Researcher: The target is a cadherin domain-containing protein from a marine sediment metagenome, and the binder is a nanobody.

Target sequence: MQDVIYKDPEAKLNYPVDFTDILDDADSTLTGEAAVATKTDGTSDASVIDTLSKSGLVLTVPLKGGADGEDYVIIIKATGNSSGLIGVVSLEMRVRVEEIGNF

Starting design: QVQLVESGGGLVQPRGSLRLSCAASGFTVNDYEMSWYRQAPGKEREMVSTIGSKSDTTNYSDSVKGRFTISRDNAKNTVYLHMNSLKPEDTAVYYCNAFNYKGDPWGQGTQVTVSS

Folding the sequences together gives this model.
Amino acid sequence: MQDVIYKDPEAKLNYPVDFTDILDDADSTLTGEAAVATKTDGTSDASVIDTLSKSGLVLTVPLKGGADGEDYVIIIKATGNSSGLIGVVSLEMRVRVEEIGNF
Amino acid sequence: QVQLVESGGGLVQPRGSLRLSCAASGFTVNDYEMSWYRQAPGKEREMVSTIGSKSDTTNYSDSVKGRFTISRDNAKNTVYLHMNSLKPEDTAVYYCNAFNYKGDPWGQGTQVTVSS
Repeated sequence: MQDVIYKDPEAKLNYPVDFTDILDDADSTLTGEAAVATKTDGTSDASVIDTLSKSGLVLTVPLKGGADGEDYVIIIKATGNSSGLIGVVSLEMRVRVEEIGNF
Repeated sequence: QVQLVESGGGLVQPRGSLRLSCAASGFTVNDYEMSWYRQAPGKEREMVSTIGSKSDTTNYSDSVKGRFTISRDNAKNTVYLHMNSLKPEDTAVYYCNAFNYKGDPWGQGTQVTVSS
């Protein structure tokens, strides 16, 4: 099972993916990095992922927006710059409005 | 054989407009999340815009928000990038790409040059 996170539609969350153990010891950075969020009806939602950033073998996937009650499967890919190995990581993002109490 | 062919680039003055086309063959563009990327000399390729598979959801990099619009024409199996208010920093080779397609089908790109 991949990670599952809960996010309020108004929240912005930077999700880090460390590809070090997925890729080769010779790799020092990532190429071809991309991510897609797919809803249960099979459509993708380009609006919930902001511009990716990277540092070394760590890819940051900024998550935003989303519809209350919606579940997204996010597939994240990157390629090792020396090995050419392709790493794939998945995440489930469940978007839920946080109920606000009197406290 | 899967191919993506970018076209519509050219030399344009600042504040001008261009429409880029990405014609796909060998797969249906609506089935994939489609993106435009650009690469300026000496810089890494960067994402410009994305349109969702089977949806009209979109995303844009901060540098192009409000100026560029991505769209898709399923009858022509083509994705477009409408670029308005062009700036010299938009000068780059523009590429389109389909997420999660085997072999990362990249075309030769189309050159956009905005005179300074």

How does it sit on the target?

Modeller: The structures and effects on binding are all computed predictions, not measurements. Numbering is sequential along each chain, with no antibody scheme.

The binder's CDR2 lies along a target loop, with S53, S55 and T57 hydrogen bonding to target S44, and N59 to target I49 and K64. Binder E33, in CDR1, also bonds to target S44, while F99, in CDR3, rests on the neighbouring strands. Each round is compared with the best design so far, called the reference.

Researcher: Suppose someone swaps in S53Q+N59D. Is that an upgrade for binding?

Modeller: No, a large predicted downgrade. In the reference, binder S53 bonds to target S44 through both backbone and side chain, and binder N59 bonds to target K64 and the I49 backbone. Aspartate lacks asparagine's donor group, which may matter, but the variant has no reliable pose to inspect.

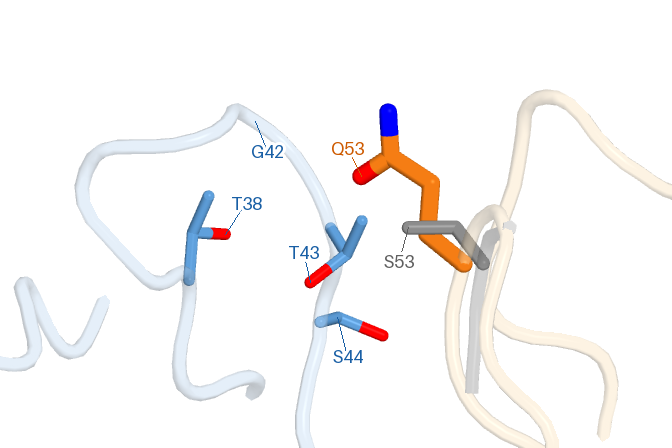
S53Q overlaid on the reference pose near target T43 and S44, with the old side chain gray, the new one orange and target residues blue. In every panel, a dashed line is a polar contact in that particular model; the description keeps to bonds found in a majority of the models.

Researcher: Does F99I+D104E, in CDR3, hurt binding?

Modeller: Yes, it badly hurts predicted binding. Binder F99 covers target A34, V36, I75 and K77, whereas binder D104 only grazes K77. The variant cannot be placed with confidence. Losing the broad aromatic ring is a plausible cause, although the mutations are not separated.

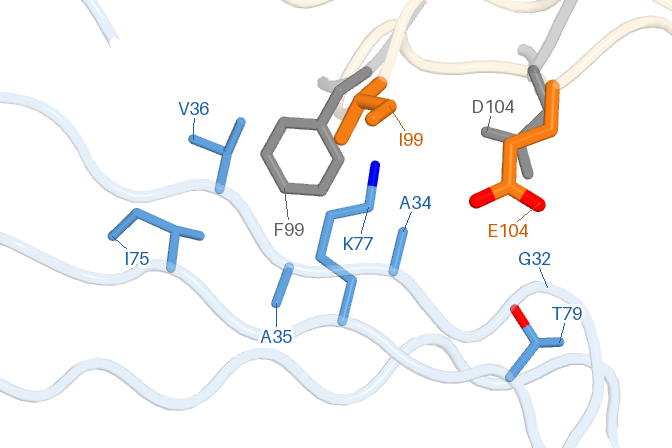
F99I+D104E laid onto the reference pose beside target A34, V36, I75 and K77.

Researcher: Does S53A+T57G show enhanced affinity over the reference?

Modeller: No, predicted affinity is greatly diminished. Binder T57 bonds to the backbone of target S44 and A46 and leans on D45. Both mutations remove hydroxyls facing that loop, and glycine adds flexibility, which could explain why no dependable pose emerges.

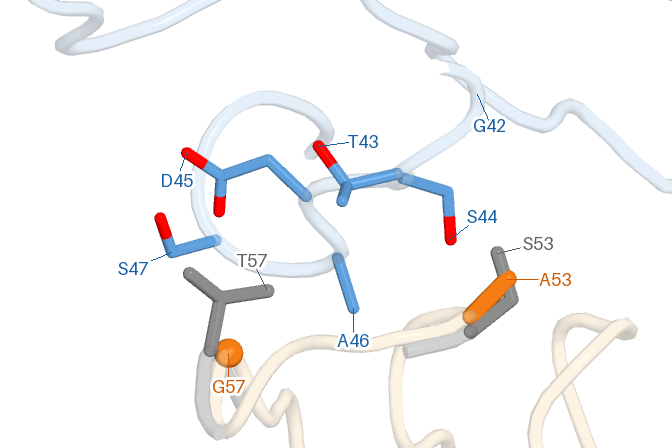
S53A+T57G beside target S44, D45 and A46.

Researcher: Does S53T+T58D bind less or more avidly than the reference?

Modeller: Far less avidly, as modelled, with no settled placement. Threonine keeps a hydroxyl at binder 53 but adds a branch near target S44. Binder T58 only brushes target A46 and S47, and aspartate there brings negative charge toward an acidic loop. Either might be responsible.

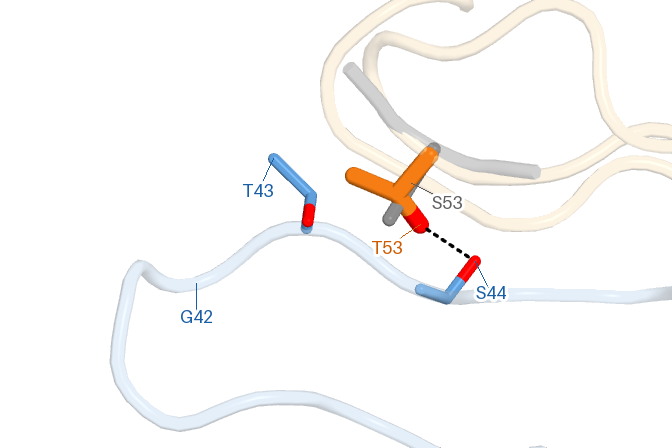
S53T near target G42, T43 and S44.

Researcher: Does T57E+N59Y give the target a stronger partner?

Modeller: No, a much weaker one is predicted. Both original CDR2 residues are short, polar and bonded to the target's backbone. The new contacts are uncertain, but glutamate may be repelled by target D45, and tyrosine may be too bulky.

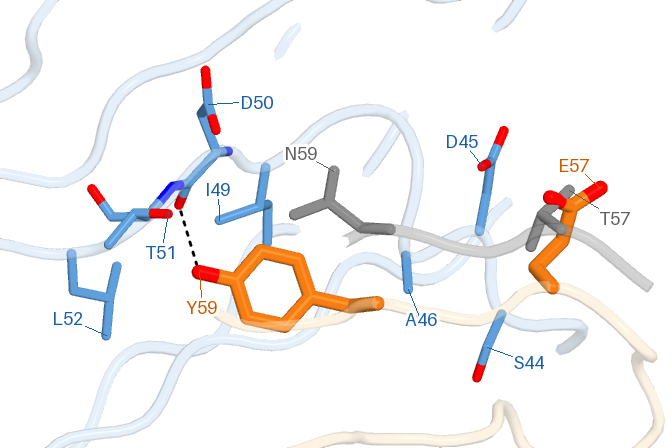
T57E+N59Y beside target S44, D45, A46 and I49.

Researcher: How does S53N+F99T alter recognition of the target?

Modeller: Predicted recognition worsens sharply, leaving no trustworthy pose. The pair changes both a hydrogen-bonding partner of target S44 and the ring lying on target V36 and I75. Threonine, like isoleucine earlier, may cover too little of that patch.

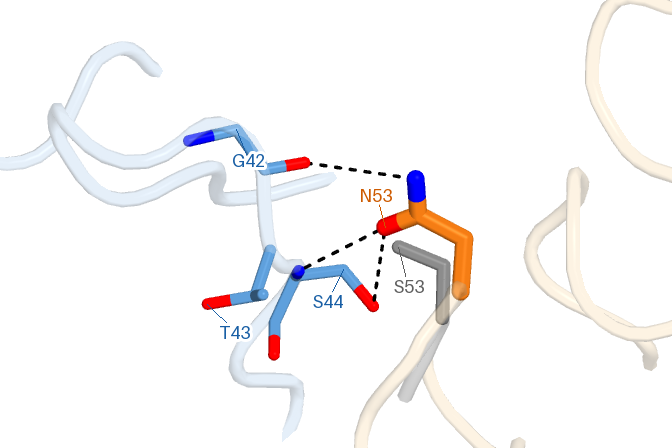
S53N next to target G42, T43 and S44.

Researcher: Suppose S53K+N100S goes in. Is that an upgrade?

Modeller: Yes, a predicted upgrade, and it becomes the reference. Binder K53 gives up serine's side-chain bonds to target S44 but keeps those made by its backbone. It also lies against target T38, T43 and S44 and hydrogen bonds to T38. In CDR3, the S100 backbone bonds to target K77, which N100 hardly reaches. Lysine's long stem and polar tip seem to suit the loop, though either mutation could supply the gain.

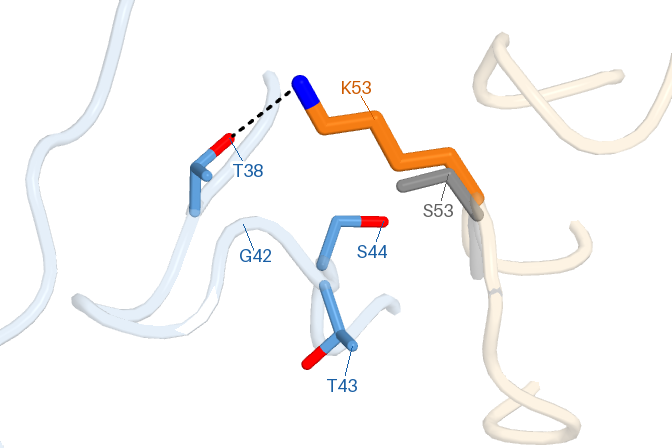
S53K with target T38, T43 and S44.

Researcher: Does T50E+K102M hurt binding?

Modeller: Yes, severely, by the prediction. In CDR2, T50 sits against target A46, which E50 scarcely meets. In CDR3, K102 skims target K77 and I86, while M102 makes no lasting contact. Binder K53 also loses its bond to target T38. Both mutations make the binder more negative, perhaps a poor match for this acidic target.

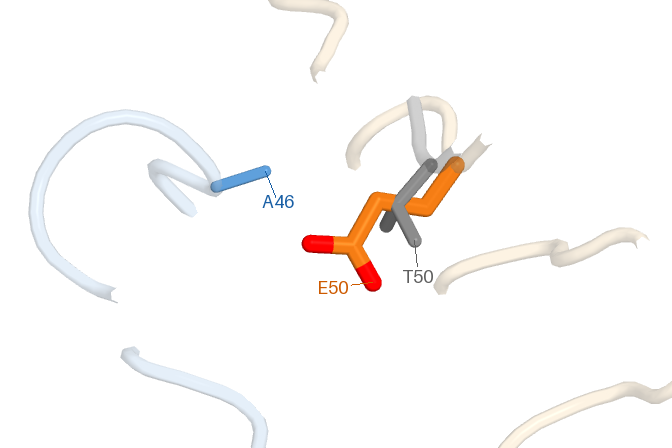
T50E beside target A46.

Researcher: Is affinity enhanced with S55G+T57S?

Modeller: No, computed affinity is diminished. Binder S57 retains threonine's contacts with target S44, D45 and A46, but G55 drops serine's bond to the target S44 backbone. Binder Y101 also shifts from target I75 to V88. The missing hydrogen bond is a reasonable suspect, though not an isolated one.

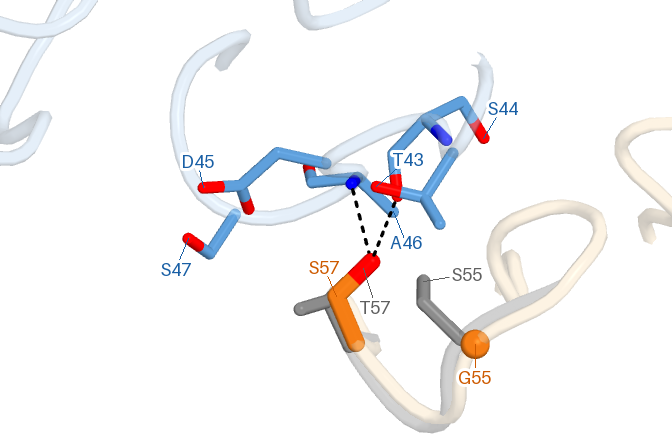
S55G+T57S along target S44, D45 and A46.

Researcher: Does S100L+D104G bind less or more avidly?

Modeller: It is expected to bind far less avidly. The current reference holds target K77 through the binder's S100 backbone and a salt bridge from D104. The variant's placement is unresolved, but glycine cannot form that bridge, and leucine may disturb the shape of CDR3.

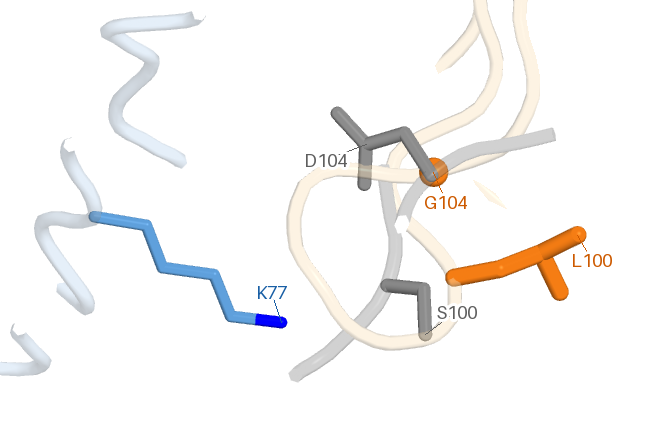
S100L+D104G around target K77.

Researcher: Does the target get a stronger partner with T50R+N59L?

Modeller: Yes, a stronger predicted partner, which becomes the reference. Where binder T50 simply rests on target A46, R50 hydrogen bonds to the backbone of A46 and I49. Binder L59 trades asparagine's A46 contact and I49 bond for packing against target D50, and framework M47 now meets target T51. Arginine is a long donor suited to backbone carbonyls, so it may take over the bonding while leucine adds packing.

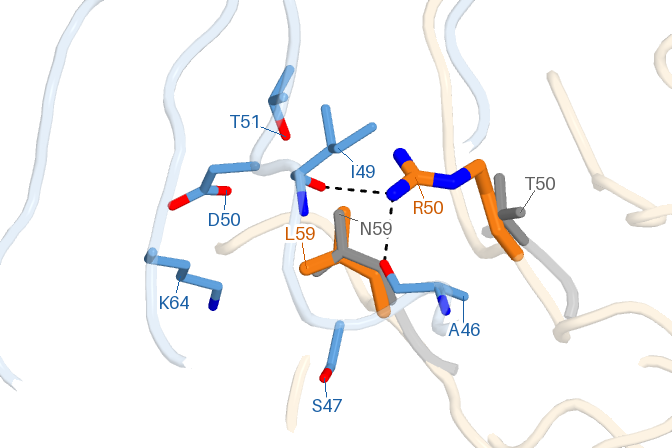
T50R+N59L with target A46, I49, D50 and T51.

Researcher: How does E33L+Y101D change recognition?

Modeller: Modelled recognition becomes much worse, with no convincing pose. Binder E33 touches target V36 and A46 and bonds to S44, a bond leucine's side chain cannot make. Binder Y101 lies on target I75, a hydrophobic surface that probably suits aspartate poorly.

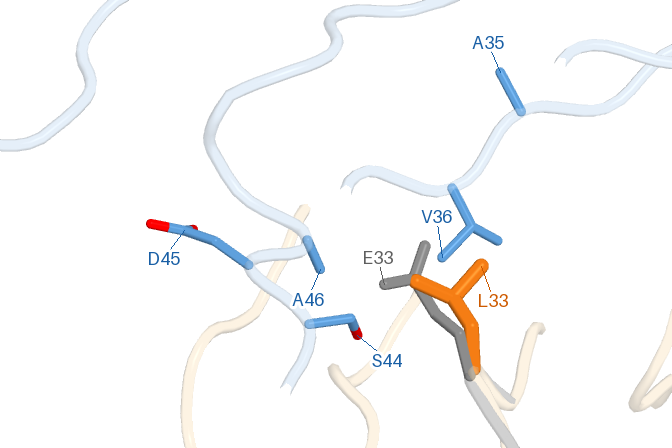
E33L superimposed on the reference pose near target V36, S44 and A46.

Researcher: Would swapping in K53F+S55Y be an upgrade?

Modeller: No, the prediction is a steep downgrade. Phenylalanine cannot reproduce binder K53's bond to target T38, and tyrosine puts its hydroxyl much farther out than binder S55, which bonds to the target S44 backbone. The rings may crowd the loop, but their positions are uncertain.

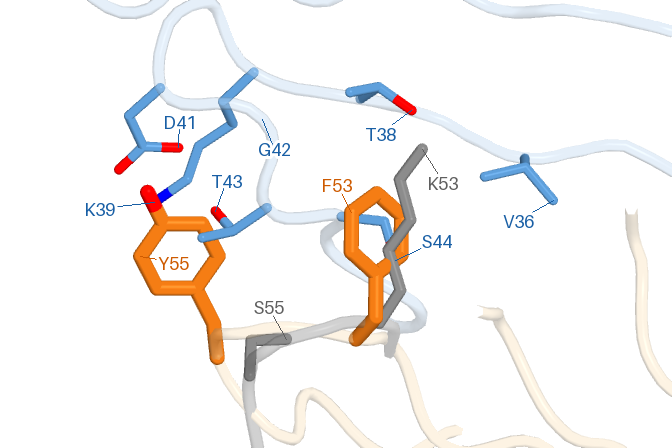
K53F+S55Y laid onto the reference pose by target T38, T43 and S44.

Researcher: Is binding hurt by R50S+S55T?

Modeller: Yes, predicted binding suffers heavily, and no clear arrangement emerges. Serine is probably too short to reach the backbone of target A46 and I49 as binder R50 does, and binder L59 has no polar side chain to compensate. Threonine's extra methyl near target S44 could also contribute.

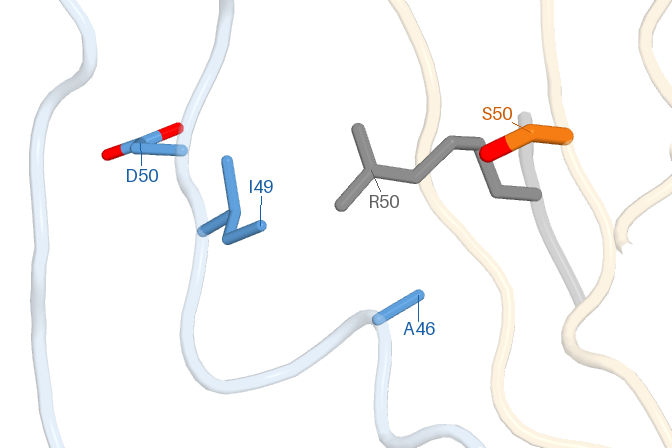
R50S near target A46, I49 and D50.

Researcher: Does S100N+Y101R enhance affinity over the reference?

Modeller: No, expected affinity falls a long way. The pair restores the starting asparagine where binder S100 bonds to target K77, and replaces the ring on target I75 with a flexible, charged side chain. Without a reliable pose, neither can be singled out.

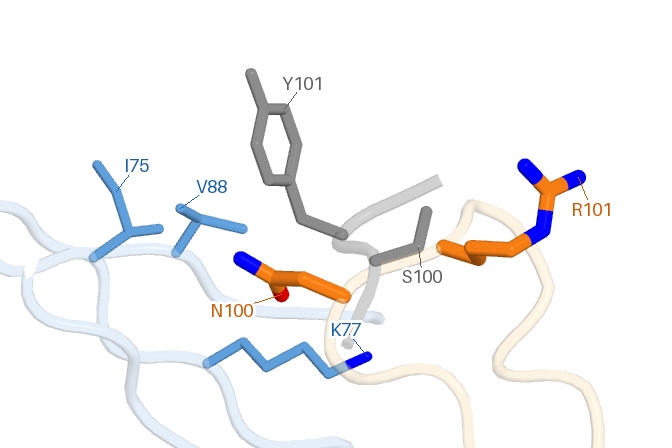
S100N+Y101R overlaid on the reference pose with target I75, K77 and V88.

Researcher: And does T58V+Y101R bind less or more avidly?

Modeller: Much less avidly in the prediction, again without a secure placement. Binder T58 makes only glancing contact with target A46 and S47. Since Y101R is shared with the previous round, suspicion falls on losing the ring against target I75, or adding positive charge near target K77.

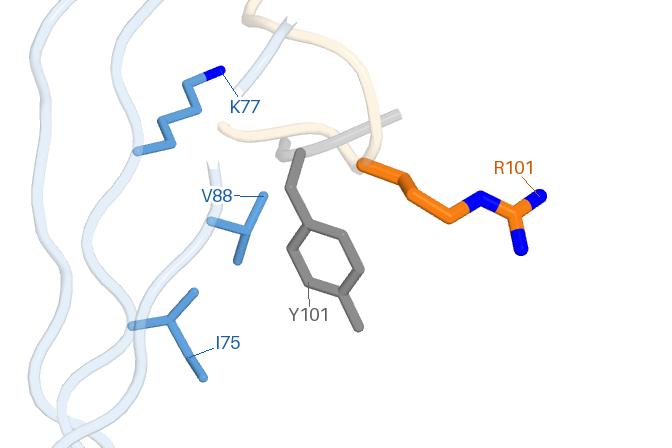
Y101R placed on the reference pose beside target I75, K77 and V88.

Researcher: Does K53R+Y101K make a stronger partner for the target?

Modeller: No, a far weaker one, as computed, and its contacts are unclear. Arginine keeps binder K53's charge but brings a broader tip toward target T38. Lysine at binder 101 again removes the ring from target I75, so this says little about arginine alone.

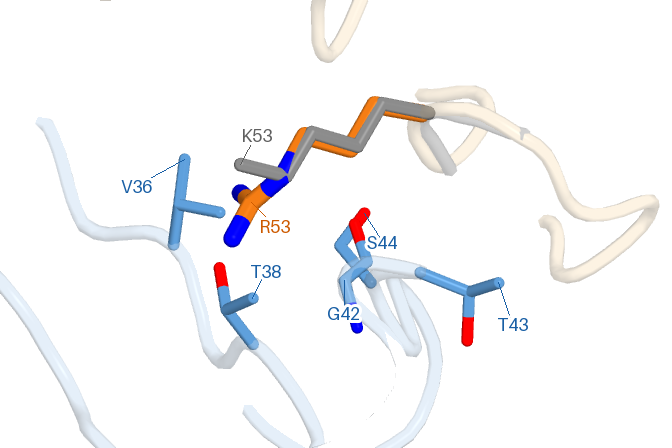
K53R laid onto the reference pose near target T38, T43 and S44.

Researcher: What does E33Q+G52A do to recognition?

Modeller: Predicted recognition worsens greatly, with no firm pose. Glutamine removes the charge from binder E33, which bonds to target S44. Alanine adds a methyl where G52, in CDR2, just skirts target S44 and A46. The fit may be tight there, but the contacts do not establish a cause.

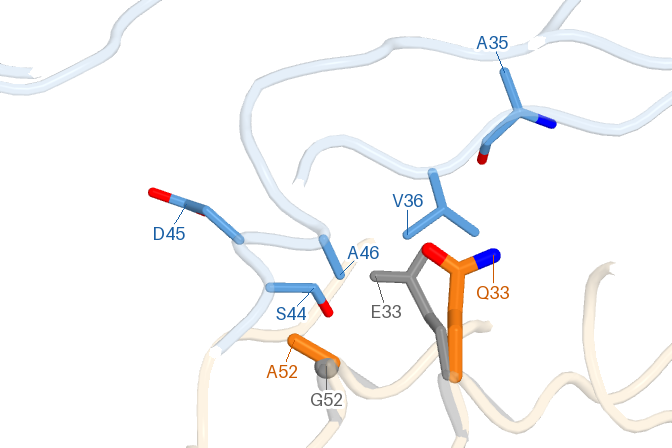
E33Q+G52A overlaid on the reference pose by target V36, S44 and A46.

Researcher: Which design is best overall?

Modeller: The one carrying S53K+N100S and T50R+N59L. Its predicted binding is far better than the starting design's, and its interface is modelled with confidence.

Final design: QVQLVESGGGLVQPRGSLRLSCAASGFTVNDYEMSWYRQAPGKEREMVSRIGKKSDTTLYSDSVKGRFTISRDNAKNTVYLHMNSLKPEDTAVYYCNAFSYKGDPWGQGTQVTVSS

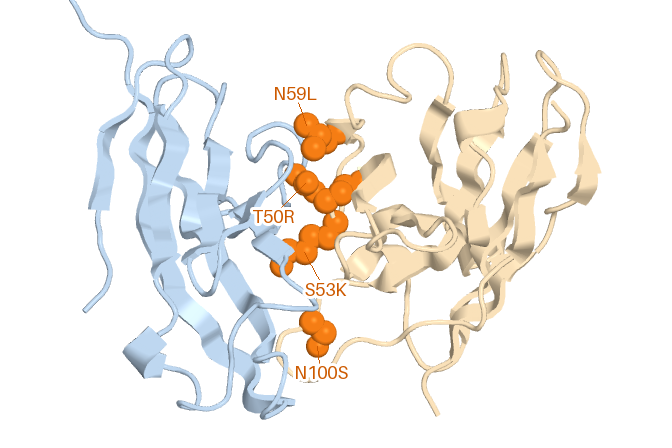
The whole final complex, with the target pale blue, the binder pale orange and side chains that differ from the start as orange spheres.

Researcher: What does this target want from a binder?

Modeller: The predictions favor hydrogen bonds to the target's loop from S44 to I49, especially its backbone. On the binder, that means a long donor such as arginine at 50, small hydroxyl residues at 55 and 57, and glutamate at 33. Lysine at binder 53 extends the contact to target T38, and leucine at binder 59, alongside R50, rests against target D50.

On the target's strands, they favor aromatic binder residues at 99 and 101 over the patch formed by A34, V36 and I75. Target K77 is held by the binder's S100 backbone and acidic D104, and framework E44 forms a salt bridge with target K54.

Because the mutations come in pairs, preferences at single positions remain inferences. With that limit, the predictions argue against replacing the CDR3 rings with small or charged residues, adding acids to CDR2, removing the hydroxyls at binder 55 and 57, or adding bulk at binder 52 and 55.